Antibody variants against a bacterial peptidase M15C domain-containing protein

Target, a bacterial peptidase M15C domain-containing protein: MKLSTKQQIFTLNIAKLILKANEMGILLTFGDAFRTQDQQYLYYKGLTFIKGMLAKVSRKSWTMDGQHLKRLAVDFNHFLNGGADLTYKKEYLQELGDYWESLHPDNRWGGNFKKTIDTPHYEMRD

Starting antibody Fv, numbered sequentially along each chain: VH: EVQLVQSGAEVKKPGASVKVSCKASGYPFFVSVFHWVRQAPGQGLEWIGGIAVASGQTYYRRKFQGRVTMTADTSTSTVYMELSSLRSEDTAVYYCARLLTGGSPSRDNFDYWGQGTLVTVSS VL: DVQVTQSPSSLSASVGDRVTITCRSSQSLDHIVIPNTLSWYLHKPGKAPQLLIYDVSKRASGVPDRFSGSGSGTDFTLTISSLQPEDFATYYCLQKLFFTVTFGQGTKVEIK

Predicted starting complex, target first:
């Protein structure tokens, strides 16, 4: 399957996810969608630029092979209580995450990851 | 397991208001969606409206807009439906139901219902 | 506004009969983005409604296989292949389009 075909499927399923979240009363804001190769490298190495100079910061990514690089991942911030309360709690987001995984066999919600739980993260795998 | 327990039967006079409660357990209340349905004697099931607890957003059937208010109390895991300006035709059994949206298969349905609350409106 | 019409409004049948109930919606289920689904419920006096069929054709947990659902677009059918004594009840189709819930008028299945 071509990458652009996967991206079209992914984009449509993100629209369905947004509508389902709003039906549940879970308000969303976007986090990261696409990351450039250079942005991913900086996150992987714990680097940033301050006034054009490299500086060390805390590491934000543990892979150079993430689905954000392919436009096959999106992070959402999830808000409860009418938008007042940001949440990362798996138990509050499980139903939405499972809905995402039901939309396509290759869909994965970061809340169901075995090693590092990442509840903002929604992706489609190869 | 999800359990929905409703308040007891009520008798009201025309023009009064009634507030029916539905206490939920067995799933995180903060992310639950509840709907209210009634059945008048000799009539079919009629949707009244619903509430998404996470946002407080409500959706009412047009027929009931202006007379119905749905609320949620997260401290007691309880949703309420209040119907005002009661008429004799509001005599019915009122049900709460939880919307199930996740899992496999993930489909919208109402598999969990309260036991029903009889509201009688008579002079 | 979505309108959902059931047919027949009532029927008389004997144990062992095949029963067919139809449901027609003014809004097609073929819309692929907005959540839109059809389900079937059984309701007996003094009891809460009971889910029979969800997502057009899928039986809910514990529902006997004599119940089946089918259809697409605007036309849907509930079939009871061999009516049992416990099946005398009123049956409802329900369409959920996004937040809006619409019940059919109901079909009362009575003993002949």

All structures and effects described here are computed predictions, with no binding measured.

The first variant carries heavy-chain S55W in CDR-H2, where serine lies against target G25 and shares a backbone hydrogen bond with it. The mutation is expected to reduce affinity greatly, so the start remains the working design. No reliable binding arrangement emerges, perhaps because tryptophan is too bulky for a spot where the backbones meet.

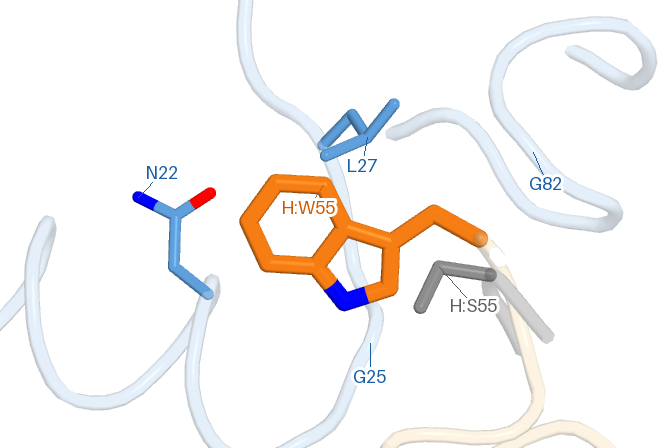
Heavy-chain S55W, with the old side chain gray, the new one orange, and target N22, G25, L27 and G82 blue. Each close-up shows one of several predicted models, with close polar atoms joined by dashes; the description keeps to bonds found in a majority of the models.

Light-chain V33K replaces a CDR-L1 valine that grazes target L12, K16 and L19. A large reduction in affinity is expected, and valine stays. The antibody can no longer be placed with confidence. Lysine probably suits this helix poorly, bringing a positive charge toward leucines and another lysine.

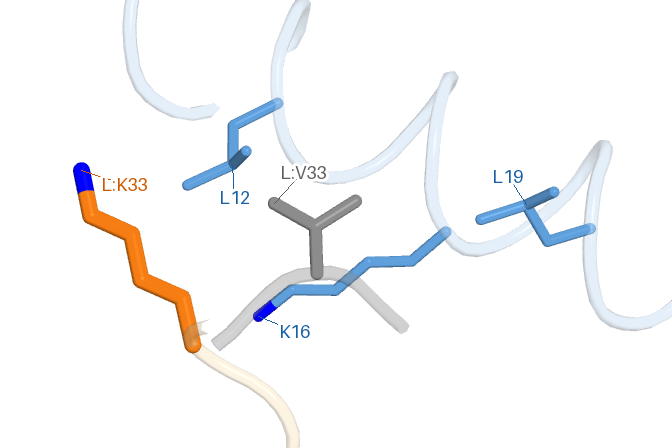
Light-chain V33K, overlaid on the earlier pose, with target L12, K16 and L19.

Heavy-chain S55N changes the serine beside target G25 to asparagine. This is expected to enhance affinity, and the variant becomes the working design. Asparagine still rests on G25, without the backbone hydrogen bond. Elsewhere, heavy-chain A52 meets target M24, heavy-chain S106 leaves target Y99, and light-chain K96 approaches the like-charged target K20. A compact side chain may fit where tryptophan cannot, but these mixed changes do not clearly explain the gain.

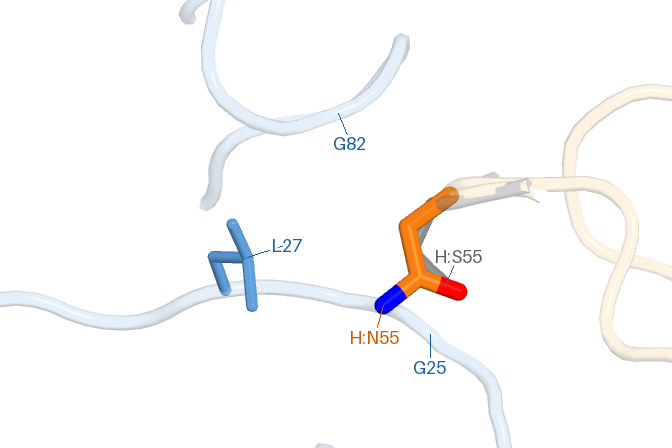
Heavy-chain S55N with target G25, L27 and G82.

In CDR-L3, light-chain F99R replaces a phenylalanine that only brushes target E23. Enhanced affinity is expected, and the mutation joins the working design. Arginine hydrogen-bonds to target N22, including its backbone. The benefit likely comes from a long side chain with donor groups that phenylalanine lacks.

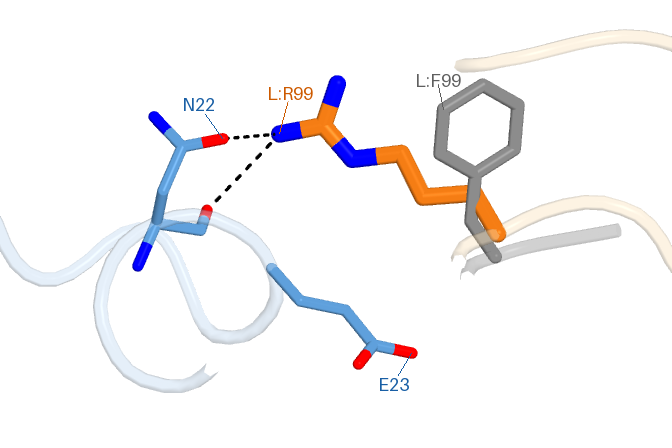
Light-chain F99R with target N22 and E23.

Heavy-chain V33T alters a CDR-H1 valine seated against target M24. The variant is expected to reduce affinity and is set aside. Threonine makes only glancing contact with target E23 and M24. Heavy-chain P28 and F30 leave target Y92, F30 shifts to target L80 and N81, and heavy-chain A54 loses its backbone bond to target G82, although light-chain R99 gains contact with E23. Replacing a methyl with a hydroxyl probably weakens the nonpolar fit against methionine and unsettles nearby contacts.

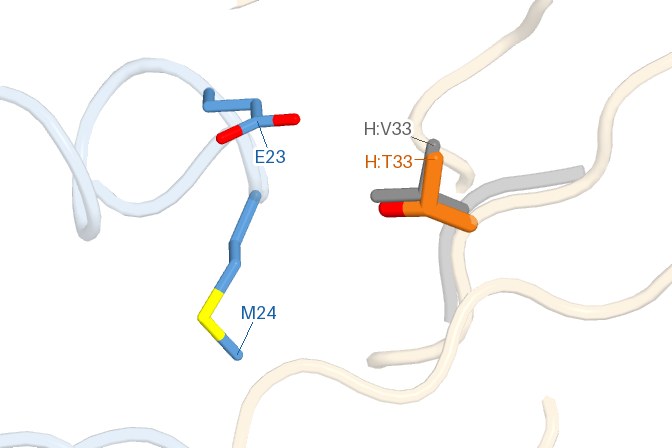
Heavy-chain V33T with target E23 and M24.

Heavy-chain A54K lengthens a CDR-H2 alanine that touches target G25 and forms backbone hydrogen bonds with target N81 and G82. Expected affinity is sharply reduced, so alanine is kept. The prediction yields no dependable complex, suggesting that these closely paired loops leave too little room for lysine.

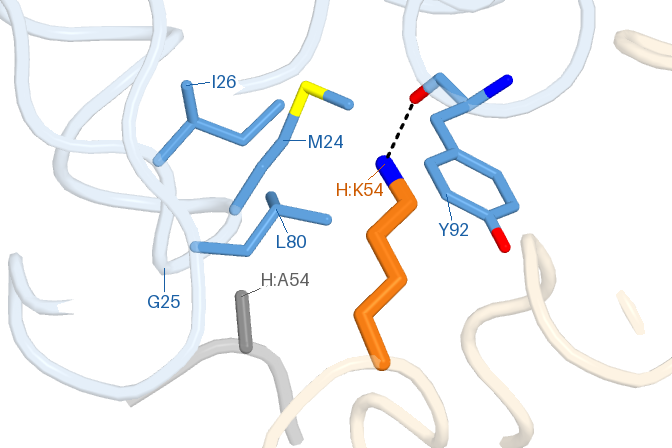
Heavy-chain A54K with target M24, G25, I26, L80 and Y92.

In CDR-H1, heavy-chain F30I replaces a phenylalanine that leans on target Y92. The change is expected to enhance affinity and is carried forward. Isoleucine keeps the Y92 contact and also reaches target L80. Its branched shape may fit this hydrophobic patch better than a flat ring does.

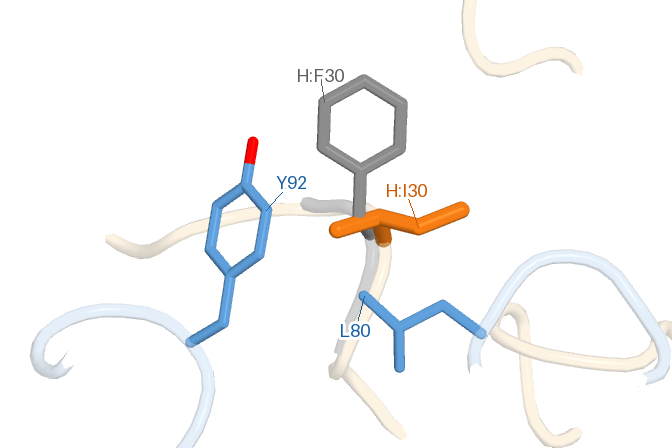
Heavy-chain F30I with target L80 and Y92.

Heavy-chain N55K exchanges the asparagine resting on target G25 for lysine. It is expected to reduce affinity substantially, and the working design keeps asparagine. No convincing bound arrangement is found. Taken with the tryptophan result, this suggests limited room for long or bulky side chains, though charge may also contribute.

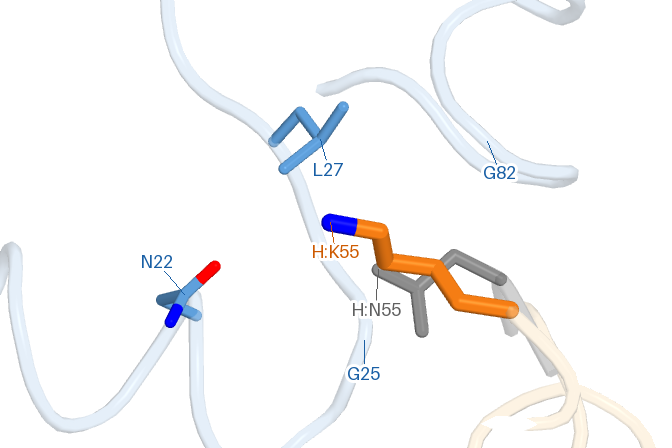
Heavy-chain N55K with target N22, G25, L27 and G82.

Heavy-chain A54V adds branching to the alanine that contacts target G25 and pairs with the backbone of target N81 and G82. A steep reduction in affinity is expected, so the mutation is dropped. The antibody's placement becomes uncertain. Since neutral valine fares poorly as lysine does, size is the likelier constraint here.

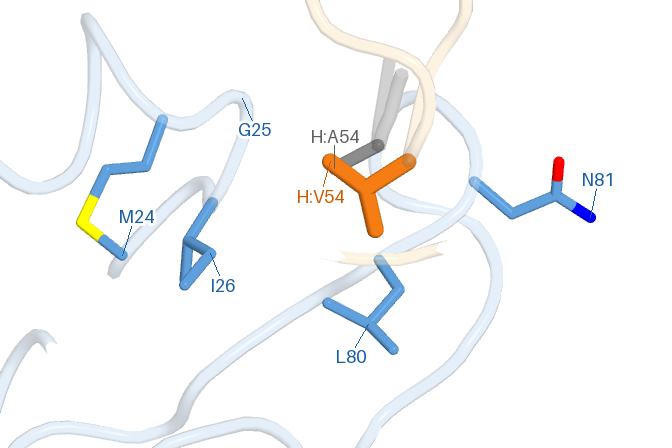
Heavy-chain A54V with target M24, G25, I26, L80 and N81.

Further along CDR-H2, heavy-chain Q57H replaces a glutamine in marginal contact with target N22. Affinity is expected to stay about the same, and glutamine remains. Histidine finds no consistent partner, and light-chain P35 loses contact with target L19. Position 57 is probably too peripheral for this exchange to matter.

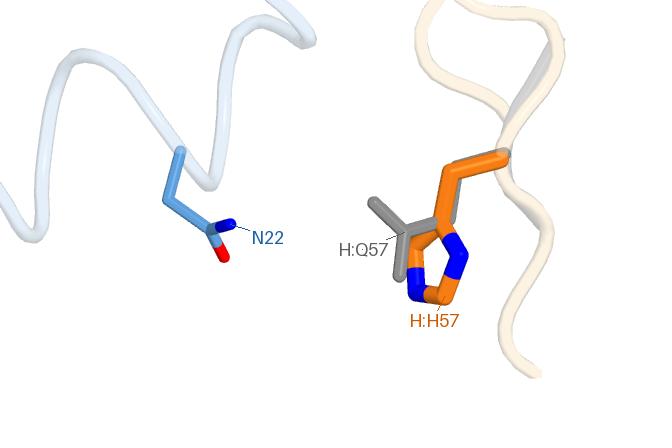
Heavy-chain Q57H with target N22.

Heavy-chain G102H adds a side chain in CDR-H3, where glycine skims target E95 and D98. With expected affinity essentially unchanged, the working design stands. Histidine lies against target E95 and Y99 and hydrogen-bonds to their backbones. Light-chain V33 gains contact with target L19, while heavy-chain T101 loses its packing against E95. The gains and the loss may offset each other.

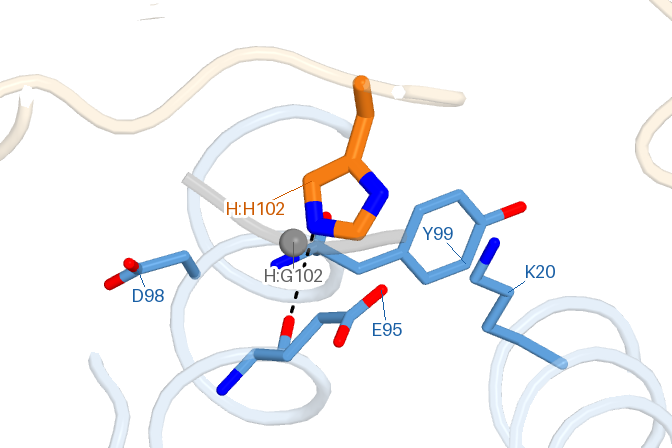
Heavy-chain G102H, with the earlier binder overlaid on the new pose, beside target K20, E95, D98 and Y99.

Heavy-chain T101E changes a CDR-H3 threonine that touches target K20 and E95 and hydrogen-bonds to E95 through its own backbone. The mutation is expected to reduce affinity and is not kept. Glutamate still touches both residues and forms a salt bridge and a backbone hydrogen bond with K20, while heavy-chain S104 and R107 engage target D98. However, the bond to E95 is gone and the new carboxylate sits near target E23. That loss and the repulsion plausibly outweigh the added contacts.

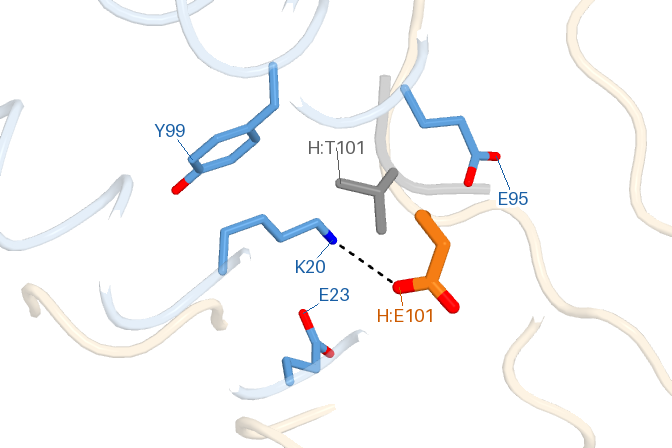
Heavy-chain T101E with target K20, E23, E95 and Y99.

Heavy-chain P28E replaces the CDR-H1 proline lying against target Y92. Reduced affinity is expected, so proline stays. Glutamate contacts target E91 and Y92, and heavy-chain T101 loses its packing against target E95. Placing one acid beside another is probably unfavorable, and the loop may also miss the rigidity of proline.

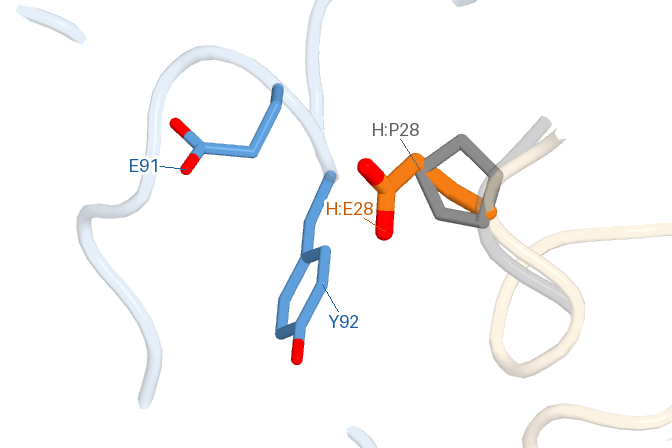
Heavy-chain P28E with target E91 and Y92.

Heavy-chain A52Y enlarges a CDR-H2 alanine that abuts target M24. This variant is expected to reduce affinity greatly and is discarded. Tyrosine meets target E23 instead. Heavy-chain T101 loses its packing against target E95, light-chain V33 replaces P35 against target L19, and light-chain K96 moves away from target K20. Such widespread shifts suggest that the ring pushes the antibody out of position.

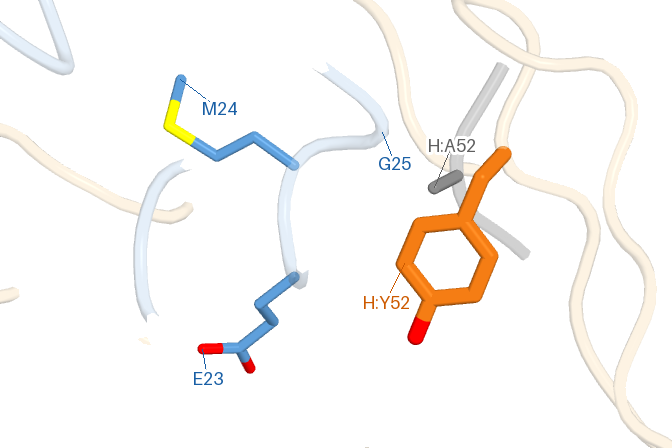
Heavy-chain A52Y with target E23, M24 and G25.

The best design of the series combines heavy-chain F30I and S55N with light-chain F99R, and is expected to have greatly enhanced affinity over the start. Its interface is predicted with moderate confidence.

Final sequence: VH: EVQLVQSGAEVKKPGASVKVSCKASGYPFIVSVFHWVRQAPGQGLEWIGGIAVANGQTYYRRKFQGRVTMTADTSTSTVYMELSSLRSEDTAVYYCARLLTGGSPSRDNFDYWGQGTLVTVSS VL: DVQVTQSPSSLSASVGDRVTITCRSSQSLDHIVIPNTLSWYLHKPGKAPQLLIYDVSKRASGVPDRFSGSGSGTDFTLTISSLQPEDFATYYCLQKLFRTVTFGQGTKVEIK

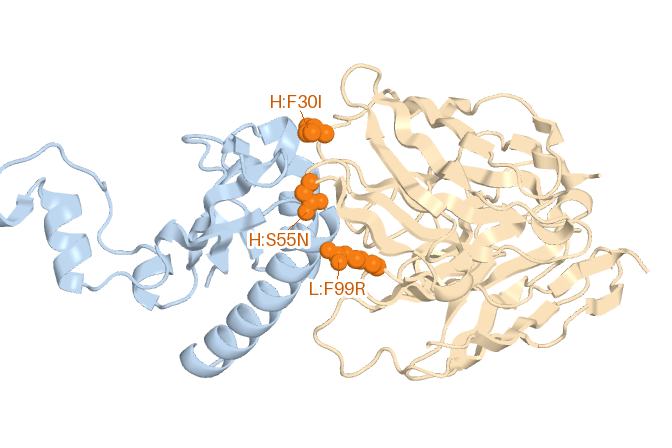
The whole final complex, with the target pale blue, the binder pale orange, and side chains that differ from the start as orange spheres.

The predictions favor a binder that covers this target's hydrophobic patches with well-fitted nonpolar side chains. Heavy-chain P28, I30 and V31 cover the patch formed by target L80 and Y92, heavy-chain V33 and A52 meet target M24, and light-chain V33, I34, P35 and F98 line the helix around target A15 and L19. Near target G25, N81 and G82, compact residues are favored, with alanine at heavy-chain 54 and asparagine at 55.

The favored polar partners are light-chain R99 as a hydrogen-bond donor to target N22, and neutral heavy-chain T101 between target K20 and E95. Salt bridges link heavy-chain R98 to target E95, heavy-chain D108 to target K20, and light-chain K96 to target E23, though no variant tests these directly.

The predictions argue against larger side chains at heavy-chain 52 and 54, long or bulky ones at 55, a hydroxyl at heavy-chain 33, glutamate at heavy-chain 28 or 101, and lysine at light-chain 33. Added contacts alone do not ensure higher predicted affinity, so each is best weighed against the space available, nearby charges and the contacts it displaces.